# Designing a minibinder against a bacterial class I SAM-dependent methyltransferase

Target sequence: DLEKYKDSFDILYLEGGILHYFNDIDKFMAILFLILKSGGKMILSDYHPIKRCIGSDLKYTPNYFDSEFHNGELAYKQYFEKSEQQKFPDVCIRHYTLSEIINSVLNAGFTLNSFDEHRGWNNENIPWEFTILAMK

Starting binder sequence: MYIITDKEGNRVLIVKRGAQVLFIASAAVDNGYDVTEIQKKMFPDASEEDQKEGLELFRLIMKNV

A model of the two together, with the target as the first chain:
């Protein structure tokens, strides 16, 4: 029962490339809005959608608007014994455009305080990550 | 997902890299398995209470997403 968590958190802190694991970003953002206290803050940092389109060879792959669901592998499963790895479920991955991400935050009811784009470690001319600061 | 109280008393929800282990833990619970070993391997620095509450919240979110 999500109502148990209504207005429960002062801060939501999201980072590290997690958005693509949530198959309906609008519903996800609505839940985050529900559980954040009024006056609370959300800090959301994730991979920039452009980063996914540019490989290590700096060639553009025209997949920015790909809205399909893809099968994905769980990160870190290789740190488990092989007998345990067979218990791991497949995950469904959905990649989002920047507009889908930003609009999901706005449509949930957050006030958007800032949006920052960050340069990549190995290519300063490619946006690699972003940070959203938002409030309830 | 895990929950902490910071030095100023703020209740913070953290969602970061490694959160996908919660898919594994959730599937294990659905099949009647003890998830303690899986959670310890993935979140060795988190308290048992934080691990349990984080999994509970994750399962609630996934039912509604």

All structures and binding effects described here were predicted by a model, and none was measured in a laboratory.

## Round 1: I24L and N31L

Both mutations lay in the binder's first helix, where Ile24 touched the target's Leu74 and Phe88 and Asn31 had no consistent partner. Predicted affinity rose, and this variant became the working design, the base for further mutations.

Leu24 kept both contacts and added target Tyr76, Lys77 and Phe80, while Leu31 reached target Lys87 and Phe88. Fuller nonpolar coverage of this aromatic patch probably helped, although neither leucine was tested alone.

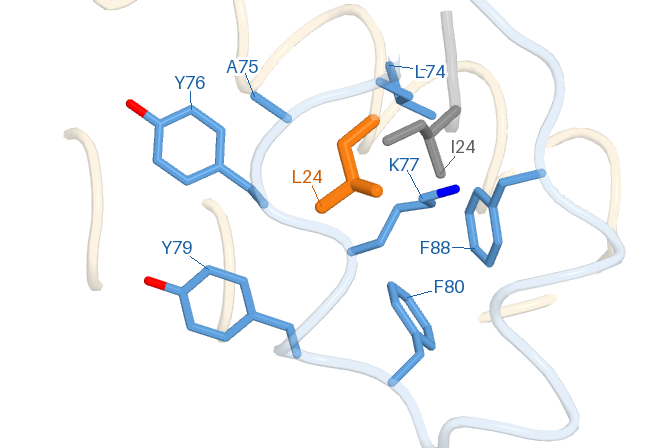
I24L, with the old side chain in gray, the new one in orange and target residues, including Leu74, Tyr76, Phe80 and Phe88, in blue. In every panel, a dashed line is a polar contact in that particular model; the text counts only contacts that most of the models share.

## Round 2: F23R

Binder Phe23, in the first helix, rested against target Tyr21 and Val91. With arginine there, the design was inferior by the score, so phenylalanine stayed.

Arg23 retained both neighbors and made a hydrogen bond to the backbone of target Tyr21. That bond apparently could not repay the cost of replacing an aromatic ring with a charge in largely nonpolar surroundings.

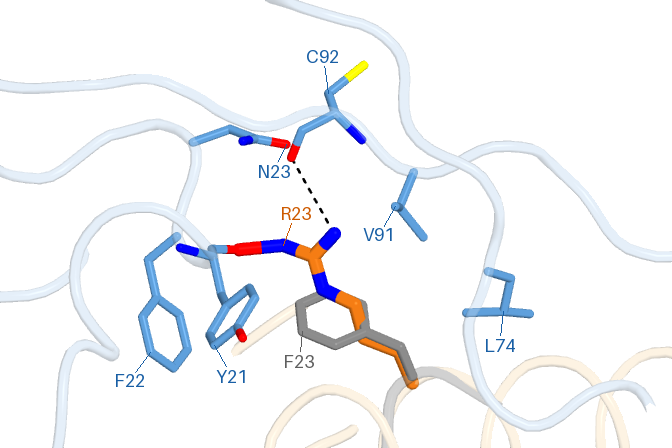
F23R beside target Tyr21, Leu74 and Val91.

## Round 3: R17L

Leucine replaced Arg17, which began the binder's first helix and touched target Gly16. Predicted affinity fell, and the mutation was dropped.

Leu17 lost that contact, although its backbone formed a hydrogen bond with that of target Glu15. Arginine's long, charged side chain may have suited this polar spot better than a hydrophobic one.

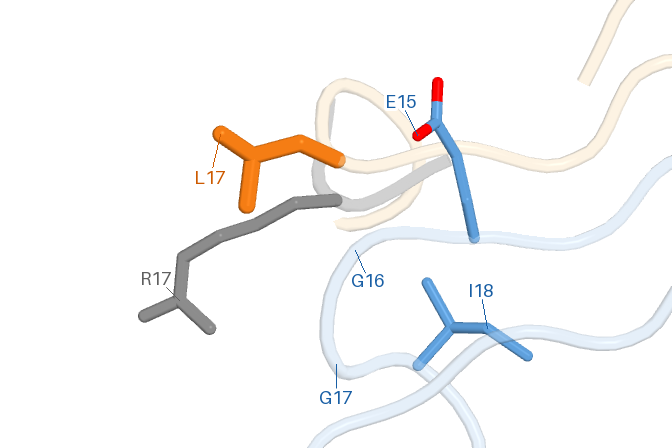
R17L near target Glu15, Gly16, Gly17 and Ile18.

## Round 4: M42E

In the binder's second helix, Met42 lay against target Tyr76. Changing it to glutamate raised predicted affinity sharply, and the mutation was kept.

Glu42 instead met target Tyr79 and formed a hydrogen bond with it. A carboxylate is a good acceptor for a tyrosine hydroxyl, which plausibly explained the gain despite losses elsewhere, including a hydrogen bond from binder Gln20 to target Tyr21.

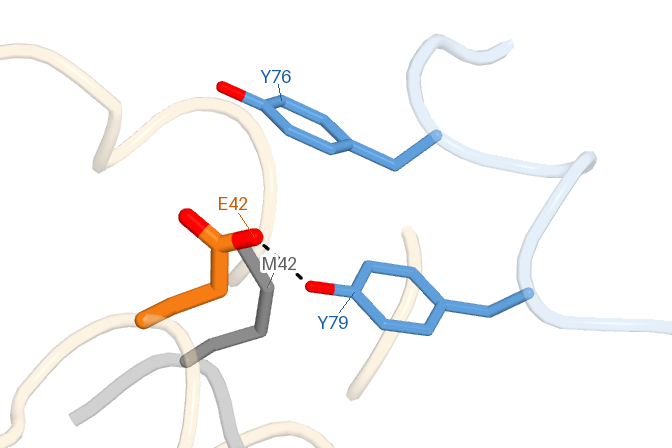
M42E with target Tyr76 and Tyr79.

## Round 5: A19V and Q20R

In the binder's first helix, Ala19 only grazed target Ile18, and Gln20 touched target Tyr21. The double mutant proved superior by the score and became the working design.

Val19 settled against Ile18, while Arg20 spanned target Tyr21, Ala75 and Tyr76. Binder Phe23, Leu24 and Glu42 also gained contacts. Closer packing was the likely benefit, but this round could not divide the credit between the mutations.

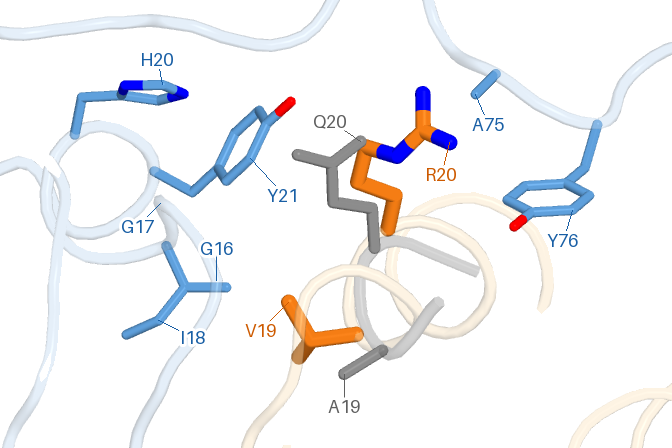
A19V and Q20R among target Ile18, Tyr21, Ala75 and Tyr76.

## Round 6: V21E

Glutamate was tried in place of binder Val21, a first-helix residue in contact with target Tyr76. Predicted affinity fell, and valine was retained.

Glu21 lost the tyrosine and merely brushed target Ala75, and binder Arg20 also let go of Tyr76. A compact nonpolar side chain probably fitted against this ring better than a carboxylate, which is costly to remove from water.

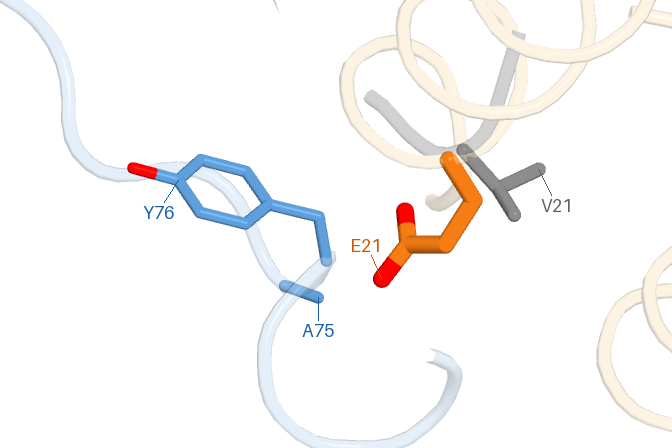
V21E next to target Ala75 and Tyr76.

## Round 7: K41I and M62F

Binder Lys41, in the second helix, touched target Tyr79, and binder Met62, in the third, touched target Phe22. The variant was far inferior by the score and was set aside.

Ile41 still reached Tyr79, but Phe62 lost Phe22 and scarcely met target Tyr21. Binder Ala28 and Ile38 also lost contacts. A rigid ring may have fitted poorly where flexible methionine had lain, though removing the lysine could equally have mattered.

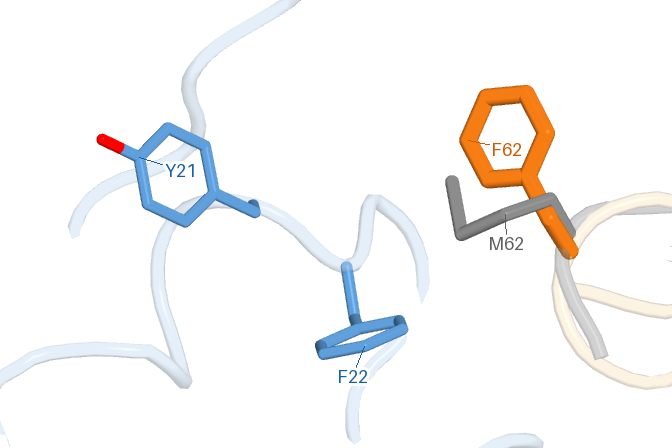
M62F with target Tyr21 and Phe22.

## Round 8: F23H and E53N

Binder Phe23 lay against target Tyr21 and Val91, while Glu53, in the binder's third helix, touched target Tyr5. Together the mutations lowered predicted affinity, leaving the working design unchanged.

His23 kept both partners, and Asn53 added a hydrogen bond involving backbone to its Tyr5 contact. As in round 2, greater polarity at position 23 was a plausible cause, although the pairing left this unproven.

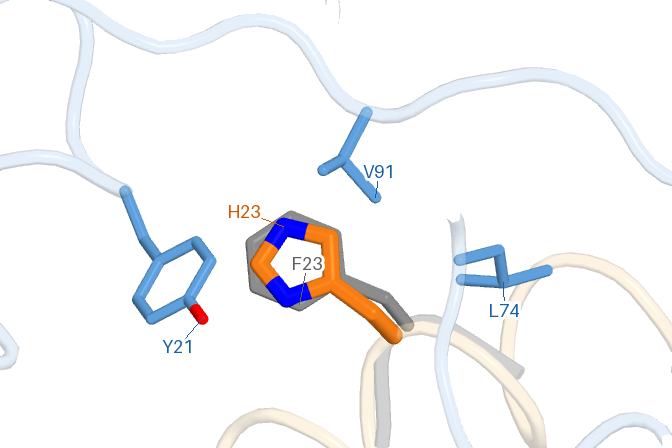
F23H beside target Tyr21, Leu74 and Val91.

## Round 9: L13P and A28P

Leu13, in the binder's second strand, touched target Phe9 and Leu12 and shared backbone hydrogen bonds with target Ile11 and Tyr13. Binder Ala28, in the first helix, sat against target Phe80 and Phe88. With prolines at both positions, predicted affinity fell steeply, and neither was kept.

The model could no longer place the binder reliably. Proline lacks a backbone amide hydrogen, so it could have broken the strand pairing, distorted the helix, or both.

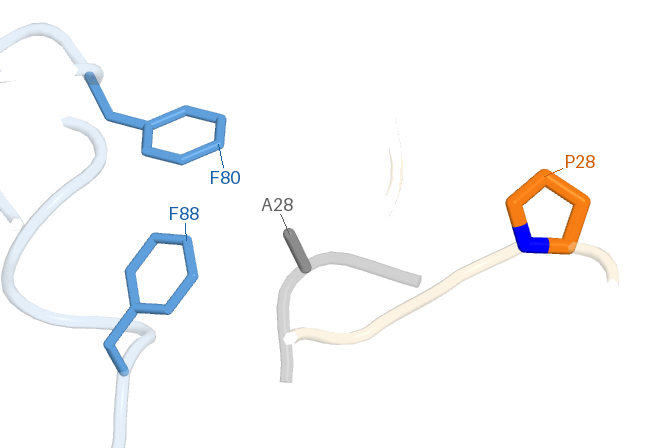
A28P near target Phe80 and Phe88, with the variant overlaid on the earlier design's pose.

## Round 10: K16D

Lys16, in the loop after the binder's second strand, touched target Tyr13 and formed a salt bridge with target Glu15. Reversing its charge raised predicted affinity, and Asp16 entered the working design.

Asp16 stayed against Glu15, now placing like charges close together, so its own contacts did not explain the gain. A small local adjustment may have contributed, since binder Val15, Arg17 and Val19 picked up target Phe22, Gly16 and Tyr21, respectively.

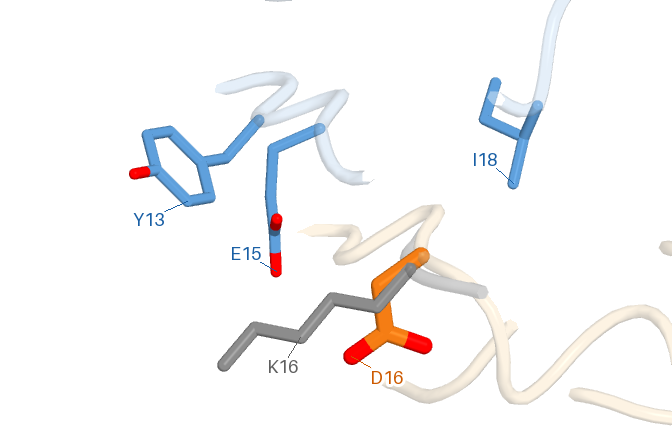
K16D with target Tyr13, Glu15 and Ile18.

## Round 11: R20W and L24E

Binder Arg20 touched target Tyr21, Ala75 and Tyr76, and binder Leu24 nestled among target Leu74, Tyr76, Lys77, Tyr79, Phe80 and Phe88. By the score, the double mutant was inferior, and it was discarded.

Trp20 met only Leu74 and Ala75, while Glu24 kept the aromatic neighbors but lost Leu74 and Lys77. A charge amid those rings was probably unfavorable, although tryptophan's bulk may have shared the blame.

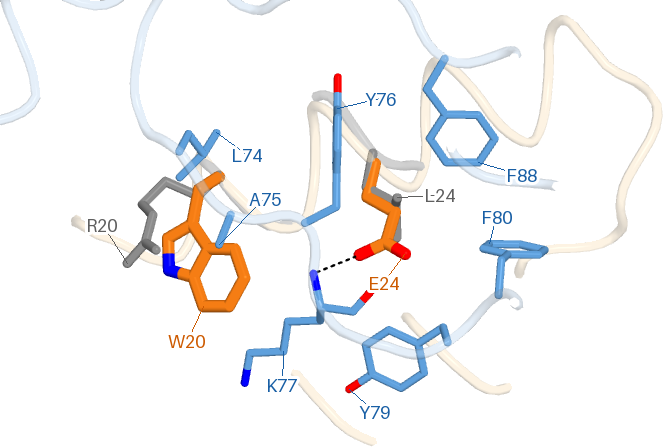
R20W and L24E among target Leu74, Ala75, Tyr76, Phe80 and Phe88.

## Round 12: R20L and N64E

Leucine replaced binder Arg20 against target Tyr21, Ala75 and Tyr76, and glutamate replaced Asn64, which touched target Leu2 from the binder's third helix. Predicted affinity hardly moved, and neither mutation was adopted.

Leu20 held the same partners as arginine, whereas Glu64 shifted to target Ile31. Unless opposing effects cancelled, position 20 did not need a positive charge.

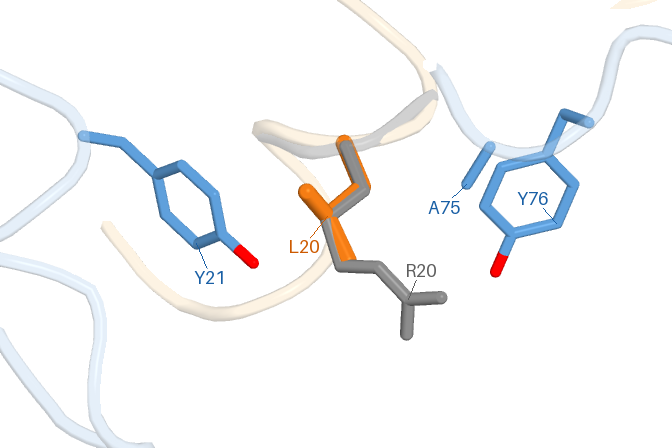
R20L with target Tyr21, Ala75 and Tyr76.

## Round 13: R20Q

Binder Arg20, still against target Tyr21, Ala75 and Tyr76, was returned to the starting glutamine. The two designs were about level by the score, so arginine remained.

Gln20 gave up Ala75 but touched both tyrosines and formed a hydrogen bond with Tyr21. Because this reversal made so little difference, A19V was the likelier source of the gain in round 5.

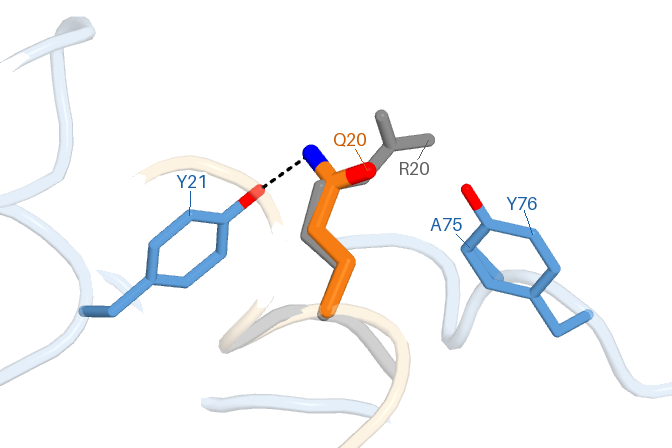
R20Q with target Tyr21, Ala75 and Tyr76.

## Round 14: R11F and A28I

Arg11, in the binder's second strand, lay against target Phe9 and made backbone hydrogen bonds with target Asp10 and Ile11. Binder Ala28 faced target Phe80 and Phe88. A large fall in predicted affinity followed the two mutations, and both were rejected.

No dependable binding arrangement emerged, so new contacts could not be assigned. Branched isoleucine may have crowded a space suited to alanine, or phenylalanine may have disturbed the paired strand.

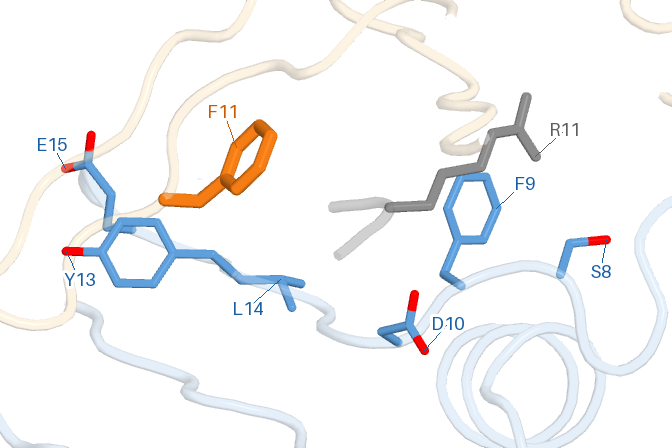
R11F near target Ser8, Phe9 and Asp10, with the variant overlaid on the earlier design's pose.

## Round 15: N10D

Aspartate replaced Asn10, which touched target Asp10 and Ile11 from the binder's second strand. Predicted affinity was essentially unchanged, and asparagine stayed.

The new aspartate lost Ile11 and sat near the like charge of the target's Asp10. Water may have screened the repulsion, but the contacts alone did not explain the tolerance.

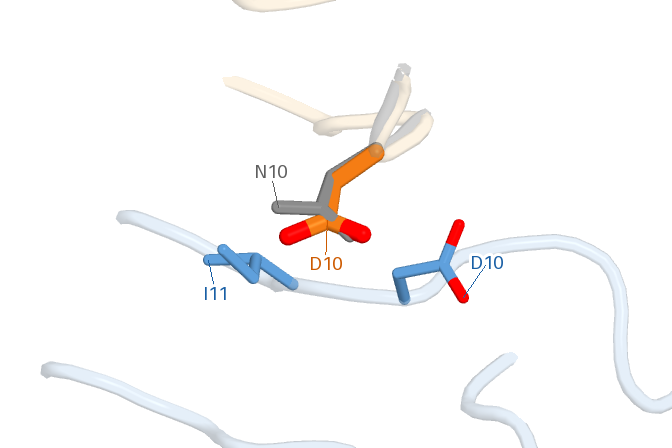
Binder mutation N10D beside target Asp10 and Ile11.

## Round 16: D6M

Asp6, in the binder's first strand, made only glancing contact with target Ile11. The methionine variant was neither superior nor inferior by the score and was not carried forward.

Met6 found no lasting partner, and binder Asn10 lost its contact with Ile11. Position 6 probably lay too far outside the interface to matter much.

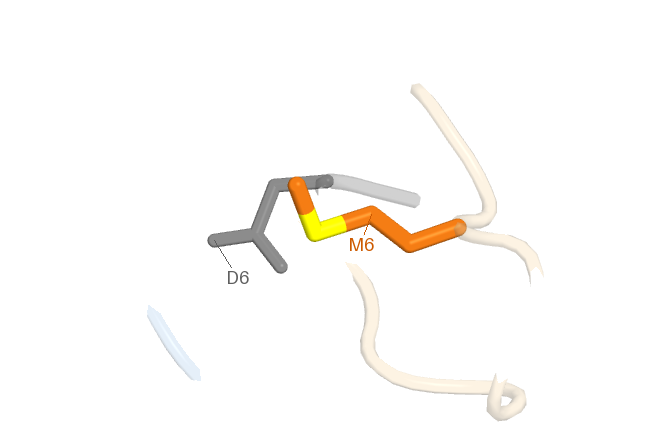
D6M, with the old binder overlaid on the new pose and no target residue near enough to be drawn.

## Round 17: L22S and E53N

Leu22, in the binder's first helix, had no stable target contact, while binder Glu53 touched target Tyr5. Predicted affinity rose with this pair, and both mutations were kept.

Ser22 likewise had no steady partner. Asn53 added a hydrogen bond involving backbone with Tyr5, and binder Glu56 drew against target Lys4 and Tyr5. This closer fit may have helped, but E53N had also appeared in the inferior variant of round 8, and an indirect effect of serine could not be excluded.

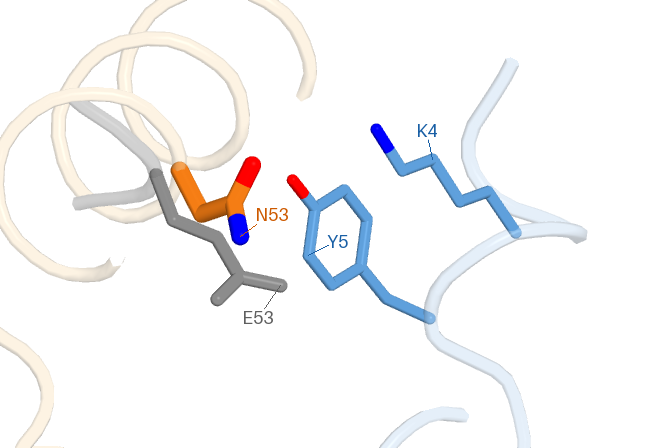
E53N with target Lys4 and Tyr5.

## The final design

The best design of the series carried K16D, A19V, Q20R, L22S, I24L, N31L, M42E and E53N. It was far superior to the start by the score, and its interface was predicted with confidence.

Final binder sequence: MYIITDKEGNRVLIVDRGVRVSFLASAAVDLGYDVTEIQKKEFPDASEEDQKNGLELFRLIMKNV

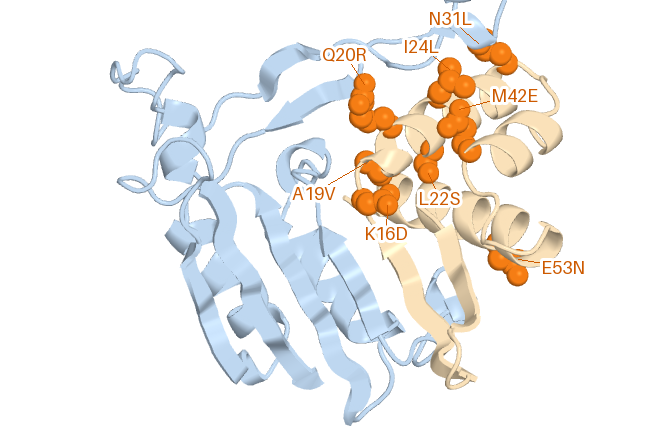
The whole final complex, with the target in pale blue, the binder in pale orange and side chains that differ from the start as orange spheres.

## What this target wants from a binder

The predictions favored a binder strand, through Arg11, Leu13 and Val15, paired by its backbone with the target between Asp10 and Glu15. They also favored nonpolar cover for the target's aromatic patch of Tyr76, Tyr79, Phe80 and Phe88, supplied by binder Val21, Leu24, Ala28 and Leu31. The clearest single gain came from a hydrogen-bond acceptor, binder Glu42, facing target Tyr79.

Elsewhere on the binder, the preferred designs had valine at 19 against target Ile18, phenylalanine at 23 against target Tyr21 and Val91, and methionine at 62 against target Phe22. Aspartate was favored over lysine at 16, arginine over leucine at 17, and Ser22 with Asn53 as a pair. Binder positions 6, 10 and 20 tolerated the single mutations tried.

The predictions disfavored arginine at binder position 23 and glutamate at 21. Evidence from paired mutations also argued, less specifically, against histidine at 23, a charge at 24, proline in the paired strand or first helix, and large rings or branched replacements such as Phe11, Trp20, Ile28, Ile41 and Phe62 in the binder.